Designing an antibody against 4-oxalocrotonate tautomerase

This site on 4-oxalocrotonate tautomerase from Chelatococcus poses a mixed chemical problem. Its helices and loops place alanines, leucines and valines beside charged groups, so a binder must cover nonpolar surface while replacing the water it strips from polar atoms. Every structure and effect on binding described here is predicted by computation, not measured.

Target sequence: MPIIEVKYAAAQGRRVARSDIAKAASALAADVLGKSPAVTAVVVEEVAAQNWFCGGRALAESGLASFWLSIRITEGTNTRAEMGDFVAATFSAMGSLLGPVHEESYVHVMEARGFAYGYGGRTQDERETGRRAGATA

Starting antibody Fv: VH: EVQLVQSGAEVKKPGESLKISCKGSGYSLNFEPAGWVRQMPGKGLEWMGIISEFFSYRRYSPSFQGQVTISADKSITTAYLQWSSLKASDTAMYYCARRDDDSPWVFEHWGQGTLVTVSS VL: DIVMTQTPLSSPVTLGQPASISCRSSQSLLDDDDIQRLYWLQQRPGQPPRLLIYEASKLASGVPDRFSGSGAGTDFTLKISRVEAEDVGVYYCMQKFQRPDTFGGGTKVEIK

Computed backbone of the complex, before any changes:
């Protein structure tokens, strides 16, 4: 269960493997939010620096990196403190991977309702119902 | 091959400071967290805390918050456990543990342990 | 904190006979991905702990198949089908459902 999307532009002159970004995103979810890497999906998309604007200026002009990481988690499975830690840890990790990042780099932790979010063709509420039935069996 | 090598045994007096280390090798990336576990003589295991310097992330177990300092130096893949003023009750074996970066679940890799003895 | 209770405290076993270790948690360890966040560690005399079973029932790499884990929710069992001399040590259950991670008190397996 989490699905993570990462859009990024690396700092001028920095080469970054997309697989390193995916590994870092999965490790952040595991270490900070306690999510299972085996059921974590990460989608990584590089965006050209000339197409990414921060404060009205293209990253191609400033030479800075930027990113937008979105993570979807089931509502009520993490605390506010954990989500805040994830925002901070992600910003630090992306700076290390991408080079100096613009302050307008975003982390969005999205809590999804269990009846409207799922993977493998099942909602998270359906998984919870199955858990209670399995636990009593 | 992942290896964790801890600093050697320490014999200290109450009130002295101490910093013990755990050096990792064989990892492909330097952002794997390092965890510390205490085992008091004849007792079970207690999770103390975790650190990732790469993520600027640190979390202590509530019973260890303010009692020890966990730190790391990612440039040499080394984690540290530190006391400013040791007590006799700090006598224990201390283990470090780390996740694998490719299929990491729990702490799959454990150091050999550092025995800390604090006595007058 | 989630309290982990192991029984028995000690399990003296005749070589070649089975051993069974119980672990009970103060709350369900089943997460929202249907994963039992329960782990078994083995600590041989004078050695650091090692991972034996993960996610309640899955064998860690290099662990012999005479070890098995079962259970769900709050009740979990580690079994050794035929105890060998090398299985002497203390076995711990551990939960990673809710921080802080917590351990059971341990079960000593010894040859009688």
């Amino acid at each position: 269960m989490p699905i993570i999307e990462v859009k990024y532009a690396a700092a001028q002159g920095r080469r970054v493997a997309r697989s390193d970004i995916a590994k870092a995103a999965s490790a952040l979810a595991a270490d900070v939010l306690g999510k299972s890497p085996a059921v974590t999906a990460v989608v990584v998309e590089e965006v050209a620096a000339q197409n990414w604007f921060c404060g009205g200026r293209a990253l191609a002009e400033s030479g800075l990196a930027s990113f937008w990481l979105s993570i979807r988690i089931t509502e009520g499975t993490n605390t506010r403190a954990e989500m805040g830690d994830f925002v901070a840890a992600t910003f630090s990790a992306m700076g290390s991977l991408l080079g100096p990042v613009h302050e307008e780099s975003y982390v969005h932790v999205m809590e999804a309702r269990g009846f409207a979010y799922g993977y493998g063709g099942r909602t998270q509420d359906e998984r919870e119902t199955g858990r209670r039935a399995g636990a009593t069996a | 091959e992942v290896q964790l090598v801890q600093s050697g045994a320490e014999v200290k007096k109450p009130g002295e400071s101490l910093k013990i280390s755990c050096k990792g090798s064989g990892y492909s990336l330097n952002f794997e967290p390092a965890g510390w576990v205490r085992q008091m003589p004849g007792k079970g295991l207690e999770w103390m805390g975790i650190i990732s310097e790469f993520f600027s992330y640190r979390r202590y177990s509530p019973s260890f918050q303010g009692q020890v300092t966990i730190s790391a130096d990612k440039s040499i893949t080394t984690a540290y456990l530190q006391w400013s003023s040791l007590k006799a009750s700090d006598t224990a074996m201390y283990y470090c543990a780390r996740r694998d970066d490719d299929s990491p679940w729990v702490f799959e890799h454990w150091g050999q342990g550092t025995l800390v003895t604090v006595s007058s | 904190d989630i309290v982990m209770t192991q029984t028995p405290l000690s399990s003296p076993v005749t070589l070649g006979q089975p051993a069974s270790i119980s672990c009970r948690s103060s709350q369900s360890l089943l997460d929202d991905d249907d994963i039992q966040r329960l782990y078994w560690l083995q600590q041989r005399p004078g050695q650091p702990p090692r991972l034996l079973i993960y996610e309640a029932s899955k064998l860690a790499s290099g662990v012999p198949d005479r070890f098995s884990g079962s259970g769900a929710g709050t009740d979990f069992t580690l079994k050794i089908s035929r105890v060998e001399a090398e299985d002497v040590g203390v076995y711990y259950c551990m939960q990673k459902f809710q921080r802080p991670d917590t351990f059971g008190g341990g079960t000593k397996v010894e040859i009688k």

H: and L: mark the antibody's heavy and light chains, and unprefixed residues belong to the target. Numbering is sequential along each chain. Each trial modifies the reference, the best design so far.

H:Arg59 forms a salt bridge with Asp85, L:Asp31 makes a backbone hydrogen bond to Arg131, and L:Ile35 grazes Ser36. What do H:R59G, L:D31E and L:I35V do together?

Result: They are predicted to be severely damaging. No reliable pose emerges. Losing the salt bridge may contribute, but the three effects cannot be separated.

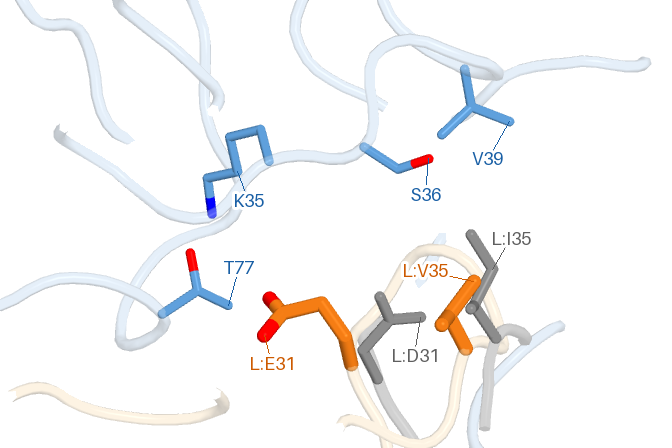
L:D31E and L:I35V near Lys35 and Ser36, with old side chains gray, new ones orange and target residues blue. Each close-up shows one of several predicted models, with close polar atoms joined by dashes; a bond that most other predictions lack is treated as absent in the text.

What if L:D31W alone replaces the aspartate that bonds to Arg131?

Result: This is also predicted to be severely damaging, and the binder's placement is uncertain. A bulky indole probably suits this polar loop less than a small carboxylate does.

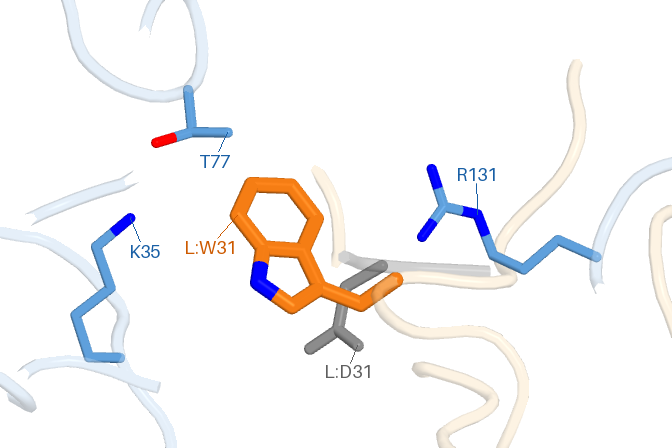
L:D31W laid onto the reference pose, near Lys35, Thr77 and Arg131.

H:Phe55 rests against Ala27, Leu28 and Ala93, H:Arg59 pairs with Asp85, and L:Glu55 has no lasting contact. How do H:F55W, H:R59H and L:E55S fare?

Result: The set is predicted to be damaging, with no dependable pose. Tryptophan may crowd the helices, or histidine, shorter and mostly neutral, may fail to hold Asp85.

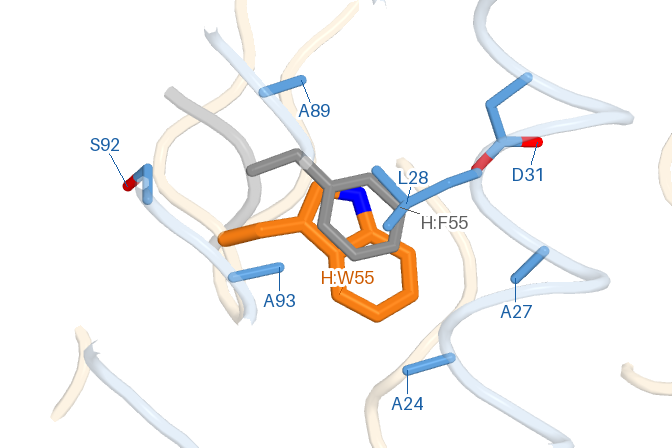
H:F55W with Ala27, Leu28 and Ala93.

H:Ser56 hydrogen-bonds to Ser92, while H:Arg99 pairs with the charge of target Asp31 and L:Arg99 bonds to its backbone. What follows from H:S56H, H:R99K and L:R99N?

Result: A severely damaging effect is predicted, and the complex cannot be modelled confidently. Lysine keeps the positive charge, so reach and hydrogen-bond geometry may matter, at any of the three positions.

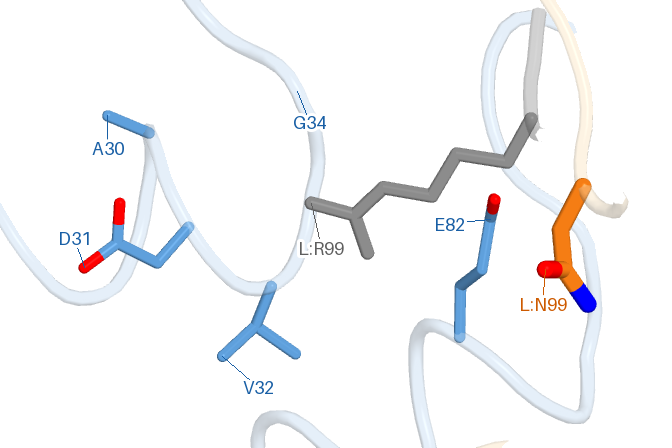
L:R99N near Ala30, Asp31 and Val32.

What about H:F55W, L:I35D and L:R37L, where the old residues meet the Ala27 patch, brush Ser36 and bond to the Gly34 backbone, respectively?

Result: Together they are predicted to be severely damaging. Without a trustworthy pose, extra bulk, another acid in an acidic loop and a lost hydrogen bond all remain possible causes.

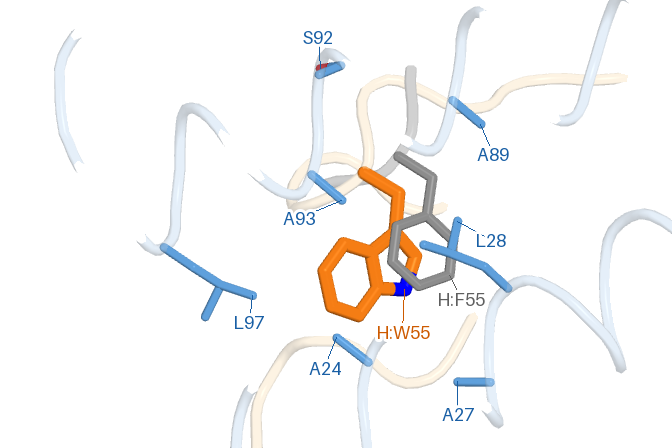
H:F55W with Ala24, Ala27, Leu28 and Ala93.

L:Asp32 hydrogen-bonds to Thr74 and Gln124 and touches Thr77. What does lengthening it through L:D32E do?

Result: The substitution is predicted to be advantageous and enters the reference. Glutamate keeps those bonds, trades Thr77 for Met1, and adds a salt bridge with Lys35 and a backbone hydrogen bond to Arg131. L:Asp34 also pairs with Arg131. The extra methylene probably lets the carboxylate reach Lys35 without leaving its polar partners.

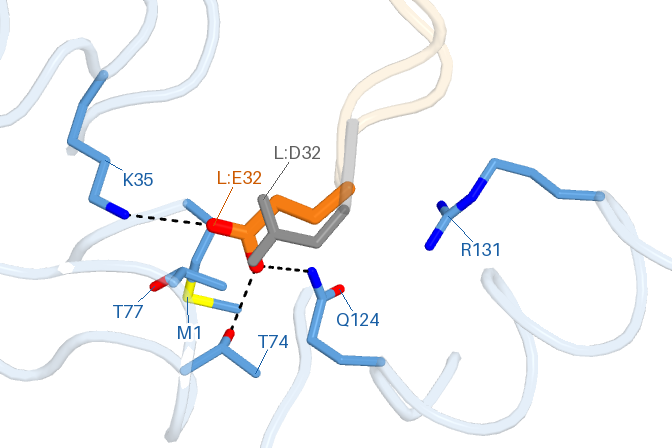
L:D32E among Met1, Lys35, Thr74 and Gln124.

H:Phe31 covers Lys23, Ala24 and Ala27, H:Pro33 meets target Asp31, and H:Trp105 lies against Pro37. How do H:F31V, H:P33A and H:W105P compare?

Result: They are predicted to be tolerated, with no clear gain, and are not kept. Valine and alanine only skim the helix, while proline still meets Pro37. The two large rings therefore seem dispensable in this reference.

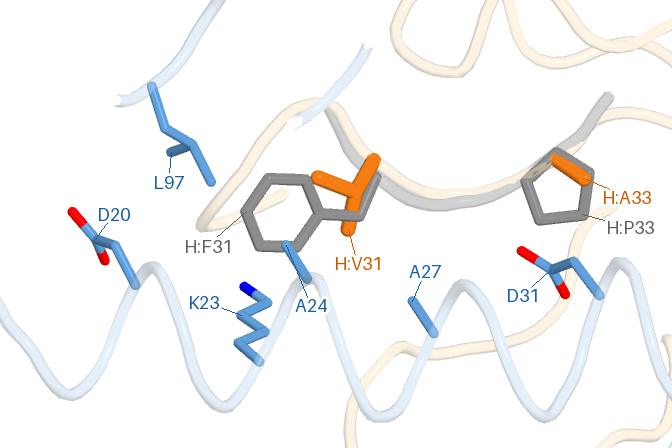
H:F31V and H:P33A near Lys23, Ala27 and Asp31.

H:Phe31 still covers the Lys23 patch, H:Phe55 touches Ala27, Leu28, Asp31 and Ala93, and H:Ser103 has no regular partner. What comes of H:F31I, H:F55M and H:S103I?

Result: Predicted to be advantageous, this trio is carried forward. Both isoleucines lie against Lys23, and methionine keeps the old contacts except Ala93. H:Glu32 gains a salt bridge with Lys23, and H:Phe54 gains contact with Ala24 and a backbone bond to Ala93, though H:Tyr57 leaves Asp85. Aliphatic side chains may let the loops settle closer, but no single substitution can be credited.

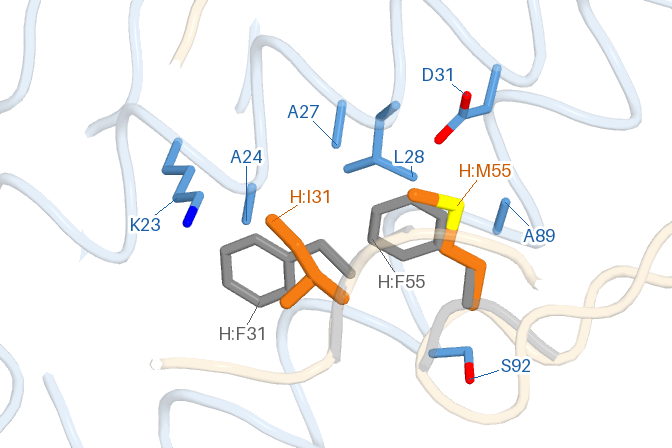
H:F55M and H:F31I with Lys23, Ala27 and Leu28.

H:Phe54 contacts Ala24, Ala93, Ser96 and Leu97, H:Met55 covers the Ala27 patch, and H:Ser56 bonds to Ser92. What happens with H:F54Y, H:M55W and H:S56T?

Result: The combination is predicted to be damaging. Tyrosine retains only Ser96, tryptophan finds no stable contact, and threonine touches Ser92 without bonding. Several Lys23 contacts also disappear. The enlarged loop probably no longer fits against the helices.

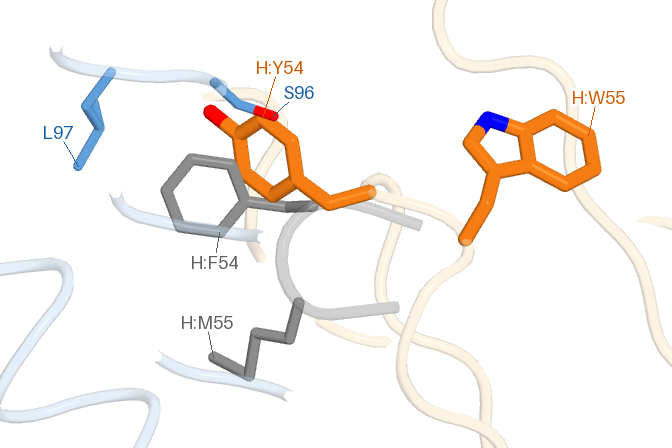
H:M55W and H:F54Y near Ser96 and Leu97, with the old binder laid onto the new pose.

H:Tyr57 leans on Val32, H:Pro104 covers Pro37 and Ala38, and L:Asp31 now lacks a steady partner. What is the effect of H:Y57Q, H:P104S and L:D31N?

Result: It is predicted to be severely damaging. Glutamine moves to Ala89, serine loses the proline's contacts, and several Lys23 interactions vanish, although asparagine bonds to Ser36 and L:Arg99 to the Val32 backbone. Lost nonpolar packing or altered loop shapes may outweigh the new bonds.

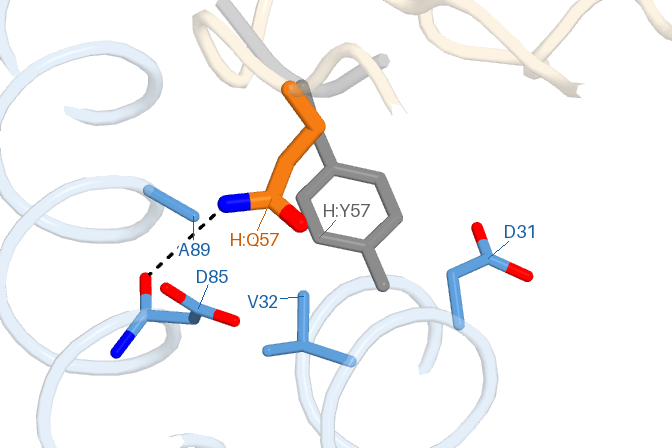
H:Y57Q with Val32, Asp85 and Ala89.

H:Ser52 makes no consistent contact with the target. What does H:S52N change?

Result: It is predicted to be tolerated, and the reference stands. Asparagine bonds to target Asp31, but H:Phe54 loses its backbone bonds to Ser92 and Ala93. Gain and loss plausibly cancel.

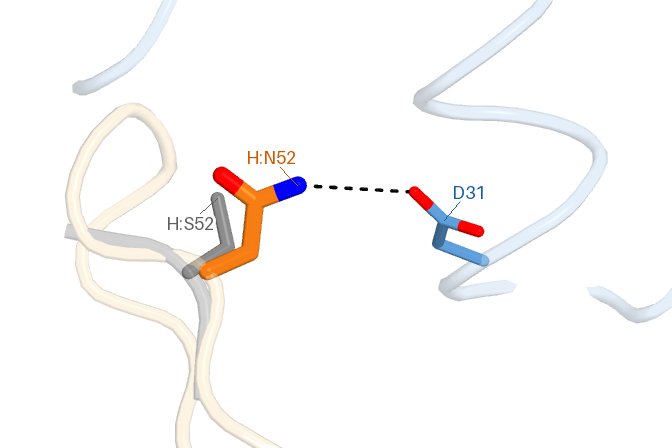
H:S52N beside target Asp31.

L:Leu30 has no persistent target contact in this reference. How does removing its side chain with L:L30G turn out?

Result: This too is predicted to be tolerated and is not adopted. Glycine makes no steady contact either, while L:Asp31 gains a backbone bond to Arg131 and L:Asp33 a hydrogen bond to Gln124. The leucine apparently contributes little.

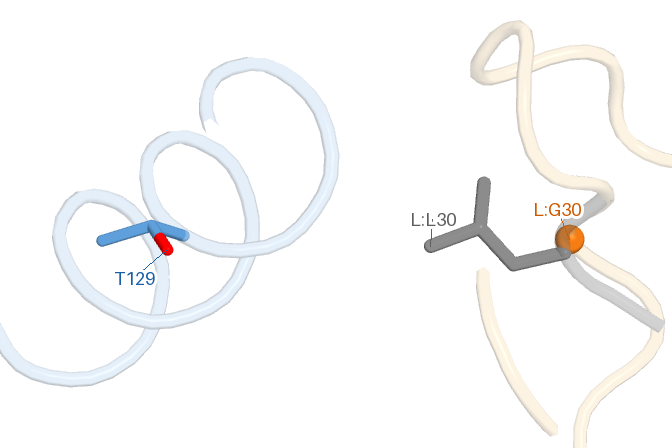
L:L30G with Thr129.

H:Arg99 forms a salt bridge with target Asp31. What does H:R99E bring?

Result: The reversal is predicted to be damaging. Both the new glutamate and H:Glu32 sit near that aspartate, and several Lys23 contacts are lost as H:Trp105 picks up Ala30. Repulsion probably shifts the heavy-chain loops.

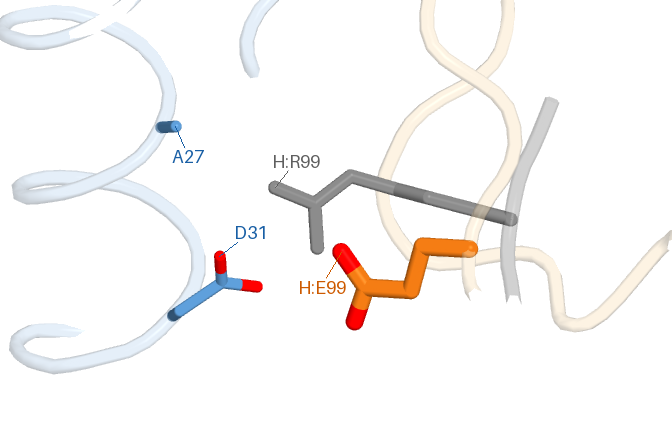
H:R99E near Ala27 and Asp31.

L:Arg37 hydrogen-bonds to the Gly34 backbone. How does L:R37Y fare?

Result: A damaging effect is predicted. Tyrosine bonds to the backbones of both Gly34 and Ser36, but the salt bridges from L:Glu32 to Lys35 and H:Glu32 to Lys23 break. Accommodating the ring may displace the binder, costing more than the added bond returns.

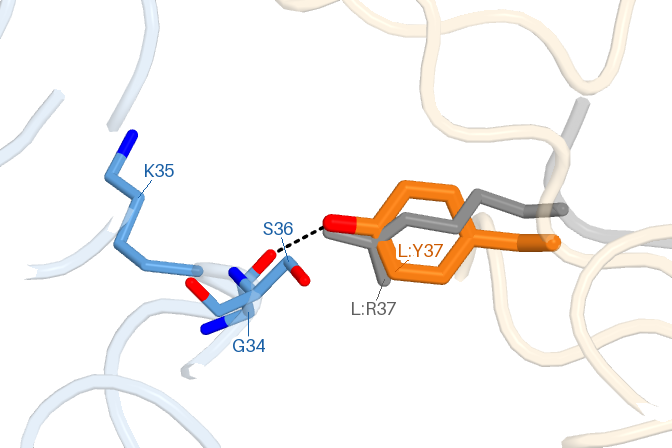
L:R37Y beside Gly34, Lys35 and Ser36.

The best design overall carries L:D32E, H:F31I, H:F55M and H:S103I. Its interface is modelled confidently, and the four substitutions together are predicted to be strongly advantageous over the start.

Final sequence: VH: EVQLVQSGAEVKKPGESLKISCKGSGYSLNIEPAGWVRQMPGKGLEWMGIISEFMSYRRYSPSFQGQVTISADKSITTAYLQWSSLKASDTAMYYCARRDDDIPWVFEHWGQGTLVTVSS VL: DIVMTQTPLSSPVTLGQPASISCRSSQSLLDEDDIQRLYWLQQRPGQPPRLLIYEASKLASGVPDRFSGSGAGTDFTLKISRVEAEDVGVYYCMQKFQRPDTFGGGTKVEIK

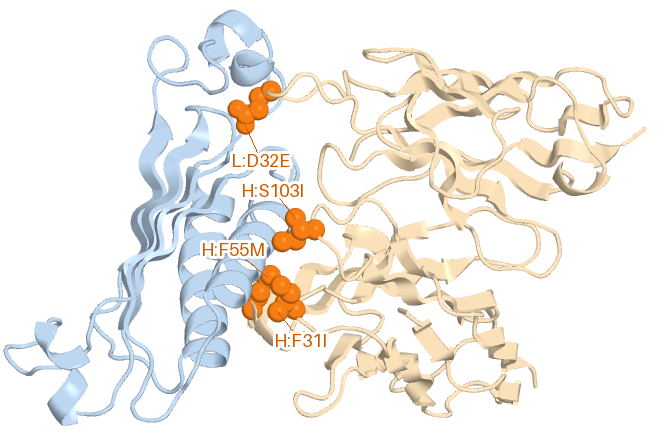
The final complex, with the target pale blue, the binder pale orange and side chains that differ from the start as orange spheres.

For this target, the predictions favor matched charges around a nonpolar patch: glutamates at H:32 and L:32 for Lys23 and Lys35, and arginines at H:99 and H:59 for Asp31 and Asp85, though H:59 is never varied alone. H:Phe54, H:Met55, H:Ile31, H:Ile103 and H:Tyr57 cover the helices, while H:Pro104 and H:Trp105 meet Pro37. H:Ser56, L:Asp33, L:Arg37 and L:Arg99 supply hydrogen bonds.

The predictions disfavor an acid at H:99, tryptophan at L:31 and tyrosine at L:37. Tryptophan at H:55 is suspect, although it appears only alongside other substitutions. They also argue against gaining a local hydrogen bond at the expense of the salt bridges to the two lysines.